Designing a minibinder for yeast ribosomal protein eL31A

The target is large ribosomal subunit protein eL31A from Saccharomyces cerevisiae.

Target sequence: AGLKDVVTREYTINLHKRLHGVSFKKRAPRAVKEIKKFAKLHMGTDDVRLAPELNQAIWKRGVKGVEYRLRLRISRKRNEEEDAKNPLFSYVEPVLVASAKGLQTVVVEEDA

Starting binder: SEALEDMIEVLESFADIFGVPPSELERLKEIVEELSDKDLDALIDYLMGGEEPKNISMSDEKVRRELLRVVRELVRKYRASQ

The two are predicted to dock like this:
């Protein structure tokens, strides 16, 4: 793992279009799946972990549906486990904002 | 299958929220792989607020009872959190 292996960025994910056509009872698990795919795409890690706060936010609405847009803080970190299959993992946190509409991707933190 | 992928996401999410140990989570994933898409959809419906399904088919009755015990516990916790 190089110096740029560890990075933190904020993104806005558009769940409205990603969940198009998905039945109400399946939107929460699909939102989780879509967020993991989004993090995998942008951070390049197969190991994606969601903060409990993000899971709670997604599942709080249940069958009422998931928020259309979410602001996410995604951190790529080194896997400290010995014999780890994946040297890096991504950690996804919710960012509380009044509206995620129009927000751009930003780099929050880059270590060394 | 799509139903299996959906179930795995539910299990992973509930394990994170309600504190299921990783080894128990992995065992649950193995157990649900045996289930038909019909049974998986019925369990997802139950977890999401529906009625408990009557006819979950599994080859090992002990494993089926273990699965239902865990699912009922997760349902109870999820509904209490709503």
């Amino acid at each position: 793992a190089g110096l740029k292996d560890v990075v933190t960025r904020e993104y806005t994910i558009n769940l409205h279009k990603r969940l198009h056509g998905v039945s109400f009872k399946k939107r929460a698990p699909r939102a989780v799946k879509e967020i993991k795919k989004f993090a995998k795409l942008h951070m390049g890690t197969d190991d994606v972990r969601l903060a409990p706060e993000l899971n709670q936010a997604i599942w709080k609405r249940g069958v009422k549906g998931v928020e259309y847009r979410l602001r996410l803080r995604i951190s790529r970190k080194r896997n400290e486990e010995e014999d780890a299959k994946n040297p890096l993992f991504s950690y996804v946190e919710p960012v509380l904002v009044a509206s995620a509409k129009g927000l751009q991707t930003v780099v929050v933190e880059e270590d060394a | 299958s799509e139903a299996l992928e959906d179930m795995i996401e539910v299990l992973e999410s509930f394990a994170d929220i309600f504190g299921v140990p990783p080894s128990e989570l992995e065992r649950l994933k193995e157990i649900v792989e045996e289930l038909s898409d019909k049974d998986l959809d019925a369990l997802i419906d139950y977890l999401m607020g529906g009625e408990e399904p009557k006819n979950i088919s599994m080859s090992d009755e002990k494993v089926r009872r273990e699965l239902l015990r865990v699912v009922r516990e997760l349902v109870r916790k999820y509904r209490a959190s709503q």

All structures and changes in binding described here come from computation, not from experiment.

Q: What happens if the binder's first helix takes two replacements, Asp16→Met and Ile17→Gln?

A: Predicted affinity stays about level, and the starting design is retained. Met16 gives up the aspartate's hydrogen bond to the target's Asn55 and rests against Leu50 and Asn55 instead. Ile17 touches the target's Asn55, Gln56 and Trp59, whereas the polar Gln17 reaches only Asn55. With other contacts also forming and breaking, gains and losses may cancel.

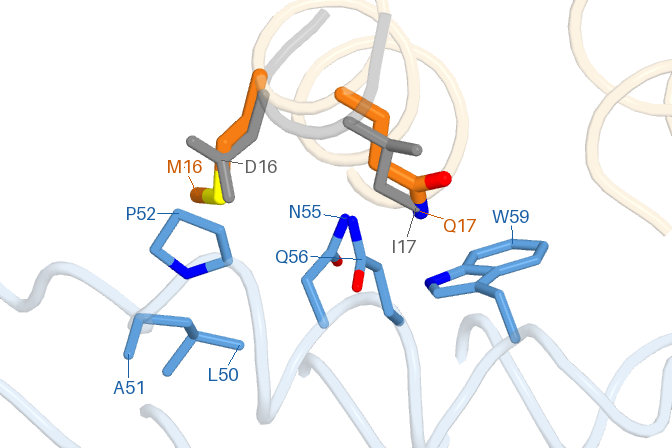
Asp16→Met and Ile17→Gln, with old side chains in gray, new ones in orange, and target residues including Leu50, Asn55 and Trp59 in blue. Throughout, dashed lines are the polar contacts of just the one model drawn; only those that persist from model to model count as bonds in the text.

Q: What about Glu5→Asp in the first helix, with Gln82→Val at the binder's C-terminus?

A: The pair is predicted to diminish binding and is dropped. Glu5 forms a salt bridge with the target's Lys33, and Gln82 hydrogen-bonds to the backbone of its Trp59. Aspartate has a shorter reach and valine's side chain cannot hydrogen-bond, so either could be responsible, but the new complex is too uncertain to show which.

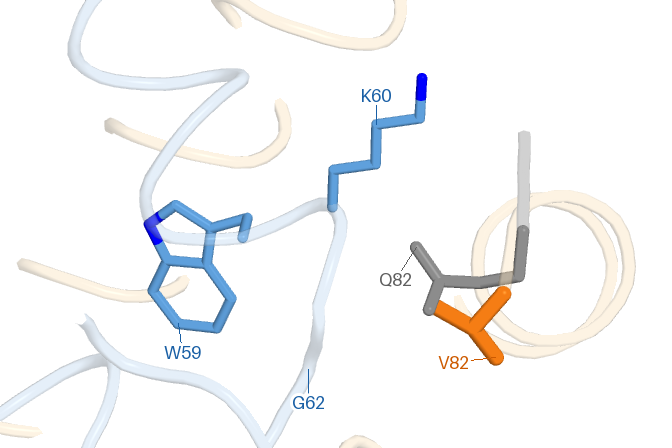
Gln82→Val beside the target's Trp59, Lys60 and Gly62.

Q: How does the binder fare with Ser13→Trp in the first helix and Tyr78→Arg in the fourth?

A: Predicted affinity falls steeply, and neither is kept. Ser13 and Tyr78 both lie against the target's Trp59 and hydrogen-bond to it, the tyrosine to its backbone. The variant cannot be placed reliably. A bulky ring at 13 might crowd this spot, and arginine might substitute poorly for an aromatic ring.

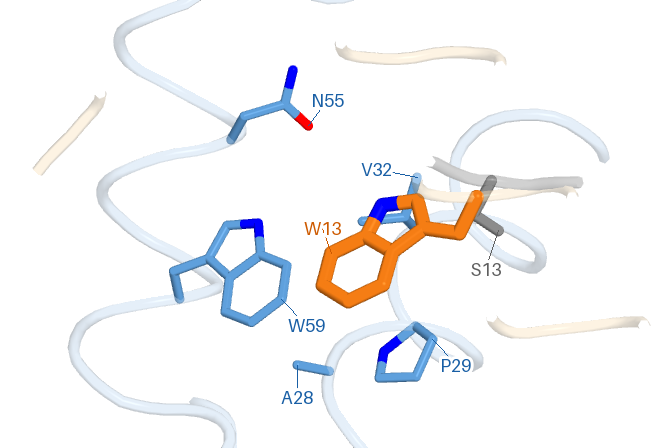
Ser13→Trp near the target's Pro29, Val32, Asn55 and Trp59, with the old binder superimposed on the new pose.

Q: Suppose the first helix receives Asp6→Glu and Phe14→Val. What follows?

A: These replacements are predicted to destabilize the complex severely, so the starting design stands. Asp6 pairs with the target's Lys26 and Arg30, while Phe14 presses against its Trp59. Since glutamate preserves the charge, losing the large ring is the likelier cause, though there is no dependable model of the new complex and the two effects are not separated.

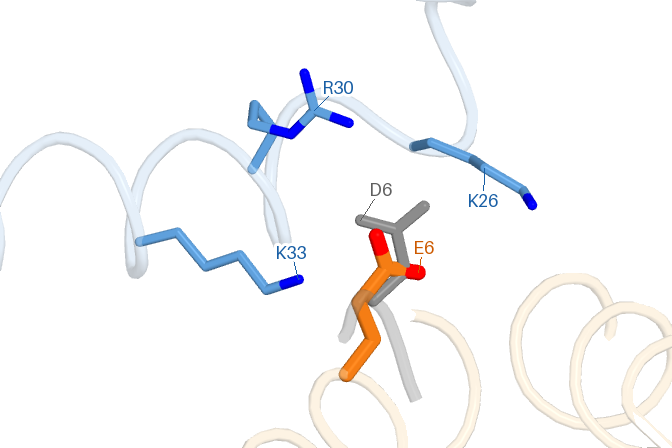
Asp6→Glu with the target's Lys26, Arg30 and Lys33.

Q: What if two acids on that helix become aromatic, through Asp6→Trp and Glu12→Tyr?

A: Predicted affinity falls, and the pair is discarded. It removes the charges behind salt bridges from Asp6 to the target's Lys26 and Arg30, and from Glu12 to its Lys36. No convincing bound arrangement emerges, which suggests that the rings do not repay that loss.

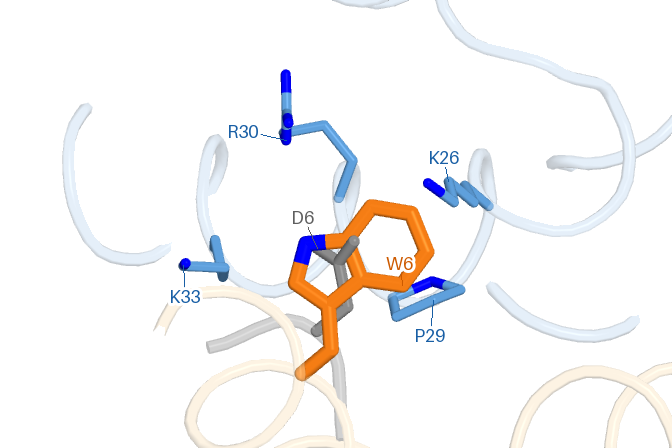
Asp6→Trp facing the target's Lys26, Pro29, Arg30 and Lys33.

Q: Asp41→Glu in the third helix and Lys77→Arg in the fourth both preserve charge. What do they do?

A: Predicted binding is essentially unchanged, and neither is carried forward. Glu41 makes the same salt bridge to the target's Lys26 as Asp41, so either length of acid seems acceptable. Binder position 77 has no lasting contact with the target as lysine or as arginine.

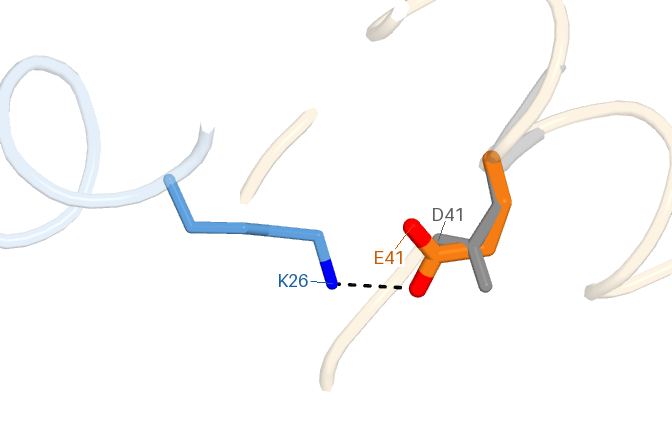
Asp41→Glu next to the target's Lys26.

Q: Back on the first helix, what comes of Asp16→Gln with Ile17→Met?

A: Predicted affinity rises, and this becomes the best design so far. Gln16 keeps the hydrogen bond to the target's Asn55, adds one to the backbone of Leu50, and settles against Pro52 and Asn55. Glutamine is longer than aspartate and can donate hydrogen bonds, which may explain the extra contacts. Met17 touches only the target's Trp59, preserving a contact that Gln17 loses in the first round. The credit belongs to the pair.

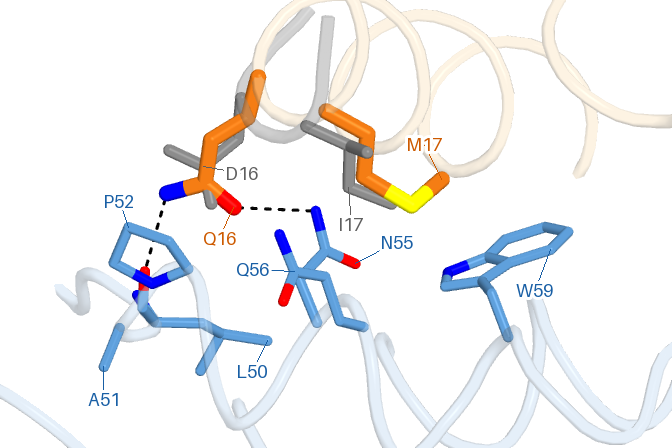
Asp16→Gln and Ile17→Met among the target's Leu50, Pro52, Asn55 and Trp59.

Q: Building on that design, what is the effect of Glu2→Met, in the N-terminal loop, together with Asp6→Trp?

A: The combination is predicted to diminish binding and is set aside. Glu2 forms a salt bridge with the target's Arg30, but Met2 finds no steady partner. Trp6 leans on the target's Lys26 in place of the aspartate's salt bridges. Farther along, binder Ser13 loses its hydrogen bond to the target's Trp59, hinting that the helix has shifted.

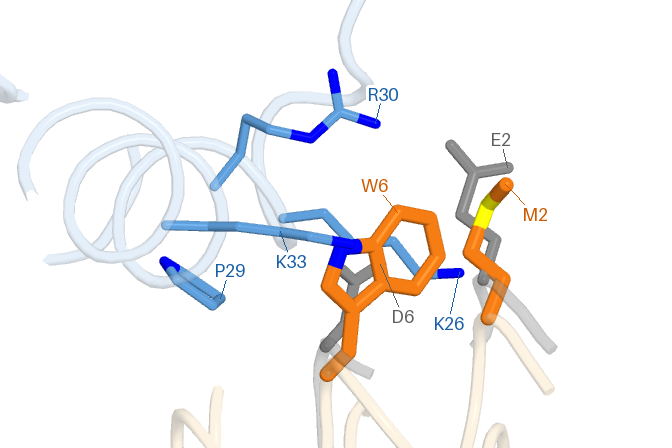
Glu2→Met and Asp6→Trp near the target's Lys26, Pro29 and Arg30.

Q: And Glu2→Asn with Ala3→Gln, where the first helix begins?

A: Predicted affinity falls, so neither stays. The neutral Asn2 only grazes the target's Arg30 and Lys33, and Gln3, like the alanine, hardly reaches its Lys26. Removing a negative charge beside this basic patch is a plausible cause.

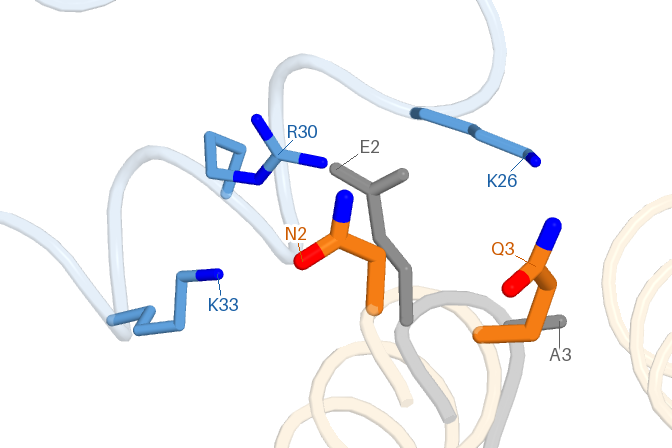
Glu2→Asn and Ala3→Gln alongside the target's Lys26, Arg30 and Lys33.

Q: How do larger hydrophobic side chains behave, with Val10→Phe in the first helix and Met48→Trp in the third?

A: They are predicted to destabilize the complex and are not kept. Phe10 meets the same target residues as valine, Pro29 and Trp59. Trp48 retains methionine's contacts with the target's Lys25 and Trp59, adds Ala28, Gly62 and Val63, and hydrogen-bonds to the Lys25 backbone. However, binder Tyr78 stops packing against Trp59, and Asp6 loses its salt bridge to the target's Arg30. The added bulk may displace better contacts than it creates.

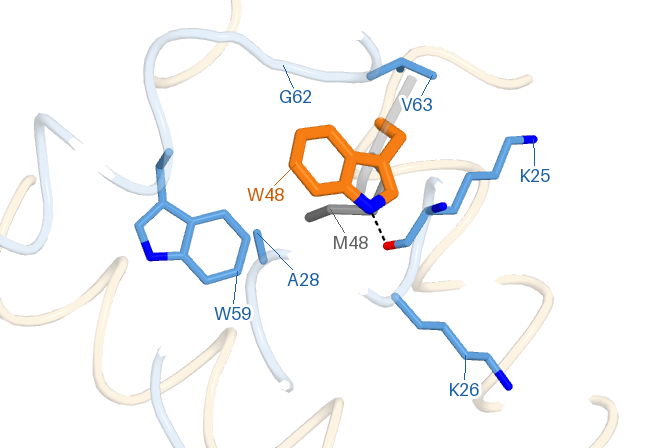
Met48→Trp amid the target's Lys25, Ala28, Trp59, Gly62 and Val63.

Q: What does Tyr78→Ile, in the fourth helix, do by itself?

A: It brings a large fall in predicted affinity, and the tyrosine stays. Isoleucine is hydrophobic but has neither a flat ring to lay against the target's Trp59 nor a hydroxyl to bond with its backbone. Although the variant has no trustworthy bound structure, this lone replacement shows how much the prediction depends on Tyr78.

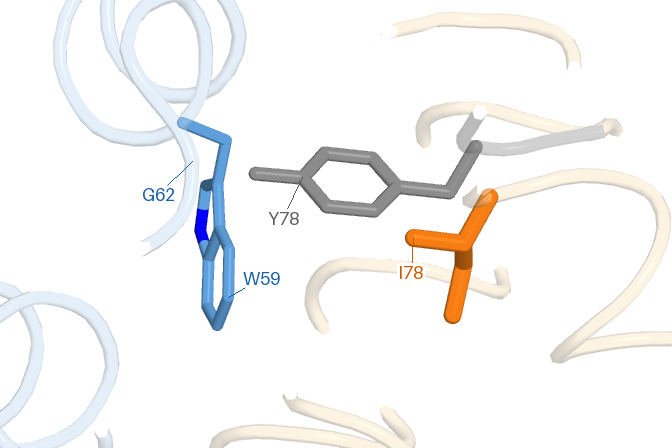
Tyr78→Ile beside the target's Trp59 and Gly62.

Q: What if the acid in the N-terminal loop is shortened, with Glu2→Asp?

A: Predicted affinity barely moves, and Glu2 remains. Asp2 loses the salt bridge and merely brushes the target's Arg30 and Lys33. Given the poorer results of the pairs containing Met2 and Asn2, a nearby negative charge may matter more than an exact pairing. Binder Gln82 also loses its hydrogen bond to the target's Trp59 at no evident cost.

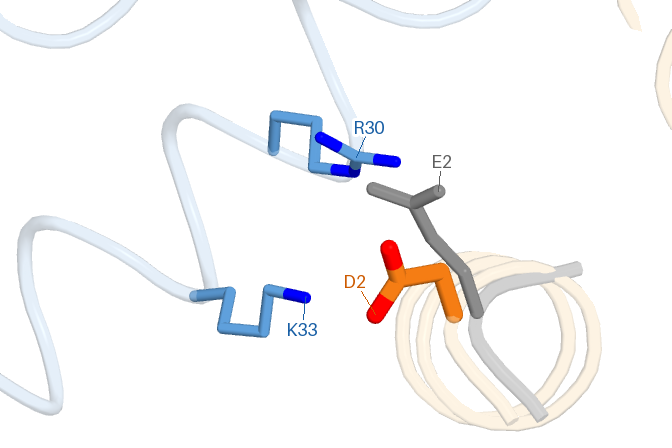
Glu2→Asp with the target's Arg30 and Lys33.

Q: How does the complex respond to Val10→Ile in the first helix?

A: The replacement is predicted to boost binding slightly, and it joins the best design so far. Both side chains sit against the target's Pro29 and Trp59, so no new contact explains the gain. One extra carbon may simply fill the space a little better, without the bulk of phenylalanine.

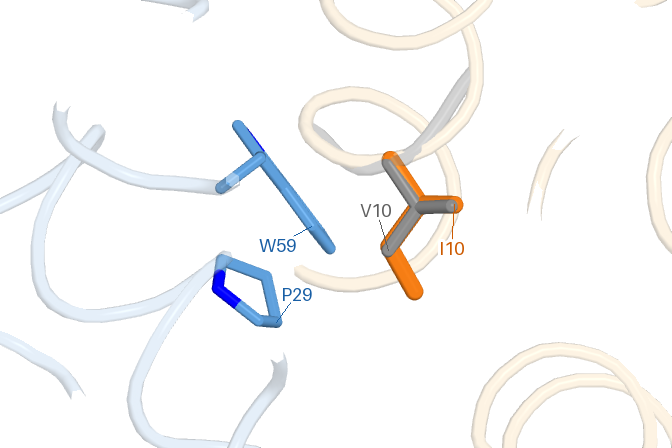
Val10→Ile next to the target's Pro29 and Trp59.

Q: What results from Asp6→Leu in the first helix and Glu34→Gln in the second?

A: Together they are predicted to stabilize the complex, and both are carried forward. Leu6 trades salt bridges with the target's Lys26 and Arg30 for packing against those residues and Pro29. Lysine and arginine have hydrocarbon stems, which together with proline can form a nonpolar surface that may fit leucine better than tryptophan. Binder position 34 makes no steady target contact either way, so Leu6 is the likelier contributor, though it is not tested alone.

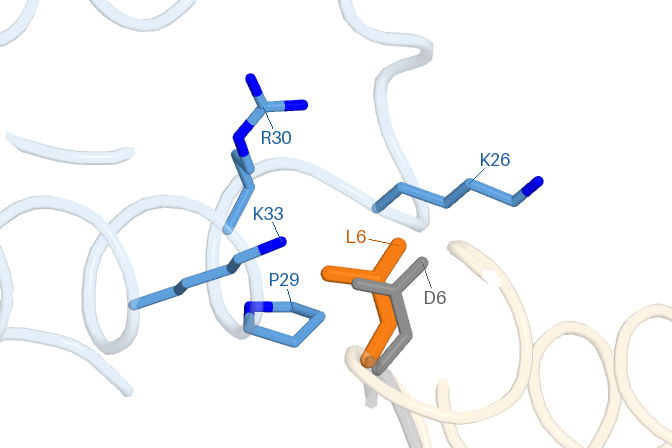
Asp6→Leu facing the target's Lys26, Pro29 and Arg30.

Q: What about introducing two acids, Met17→Asp in the first helix and Gln82→Asp at the C-terminus?

A: Predicted affinity falls sharply, and the pair is rejected. In the best design so far, Met17 rests on the target's Trp59, and Gln82 hydrogen-bonds to the backbone at Trp59 and Gly62. The variant's placement is unresolved, but a carboxylate is generally a poor neighbor for a ring face or a backbone carbonyl, even on a basic protein.

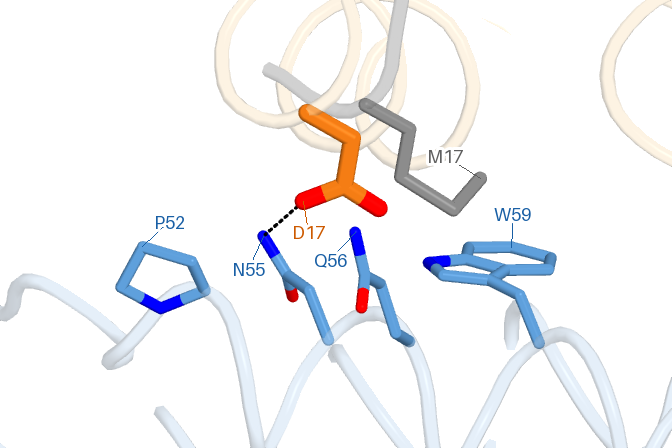
Met17→Asp near the target's Pro52, Asn55, Gln56 and Trp59.

Q: What happens when Leu6→Asp restores the original acid and Tyr78→Arg accompanies it?

A: This round is predicted to diminish binding, so Leu6 and Tyr78 remain. Asp6 regains salt bridges to the target's Lys26 and Arg30 at the expense of leucine's packing. Arg78 still touches the target's Trp59, but neither it nor binder Gln82 now hydrogen-bonds to that residue's backbone. Earlier rounds suggest that both replacements could contribute.

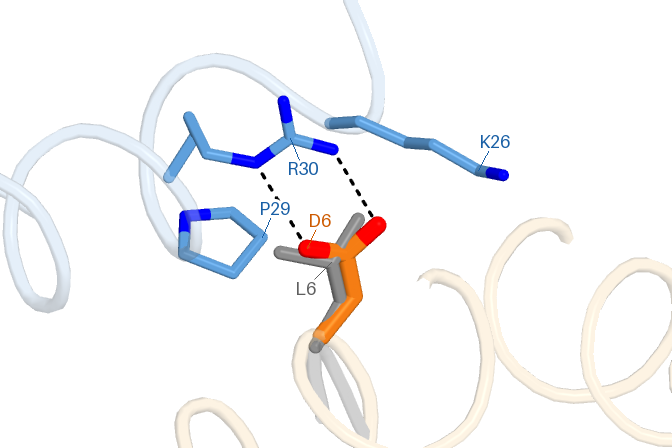
Leu6→Asp beside the target's Lys26, Pro29 and Arg30.

Q: Where do Glu9→Ile in the first helix and Pro21→Ser in the following loop lead?

A: Predicted affinity rises a little, and both are kept. Glu9 lies along the target's Lys33 and Lys36, forming a salt bridge with the latter, whereas Ile9 nestles against Pro29, Val32 and Lys33. Nonpolar packing may narrowly outweigh the lost bridge and other losses, such as Leu6's contact with the target's Arg30. Binder position 21 has no steady target contact before or after, though an indirect effect is possible.

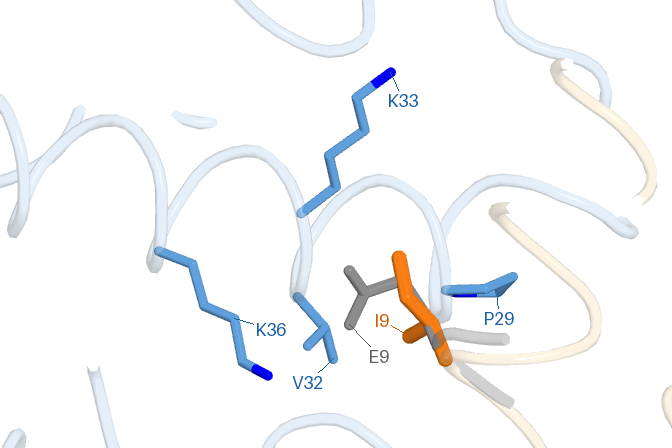
Glu9→Ile among the target's Pro29, Val32, Lys33 and Lys36.

That round yields the best design overall, carrying Asp6→Leu, Glu9→Ile, Val10→Ile, Asp16→Gln, Ile17→Met, Pro21→Ser and Glu34→Gln. Its predicted binding is far better than the starting design's, although the interface is modelled with only moderate confidence.

Final binder: SEALELMIIILESFAQMFGVSPSELERLKEIVEQLSDKDLDALIDYLMGGEEPKNISMSDEKVRRELLRVVRELVRKYRASQ

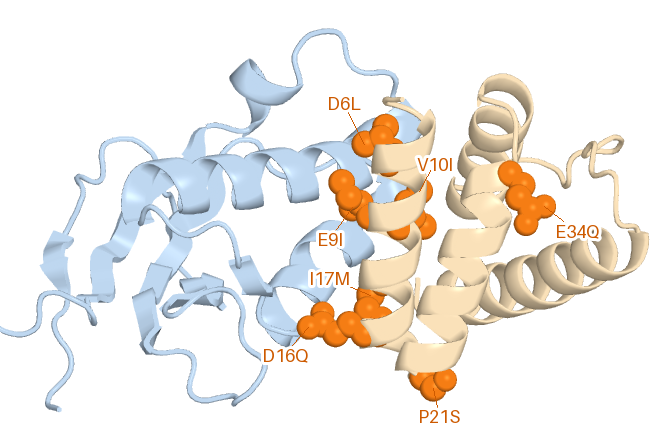
The final complex, with the target in pale blue, the binder in pale orange, and side chains that differ from the start as orange spheres.

The predictions favor a binder that surrounds the target's Trp59, here with Ser13, Phe14, Met17, Met48 and Tyr78. The evidence is clearest for tyrosine at 78, which supplies both a ring and a hydrogen bond to the target's backbone. Paired replacements point more tentatively to a small polar residue at 13, an aromatic one at 14, an uncharged, preferably hydrophobic one at 17, and glutamine at 16 and 82 to reach the target's backbone.

Around the target's Pro29, they favor medium-sized aliphatic side chains at binder positions 6, 9 and 10, even at the price of salt bridges. Acids remain at binder positions 2, 5, 12, 41 and 45, pairing with the target's Arg30, Lys33, Lys36, Lys26 and Lys25, respectively.

The designs they disfavor put large aromatic rings at binder positions 6, 10, 13 or 48, neutralize position 2, place acids beside the target's Trp59, or give up the binder's Phe14 or Tyr78.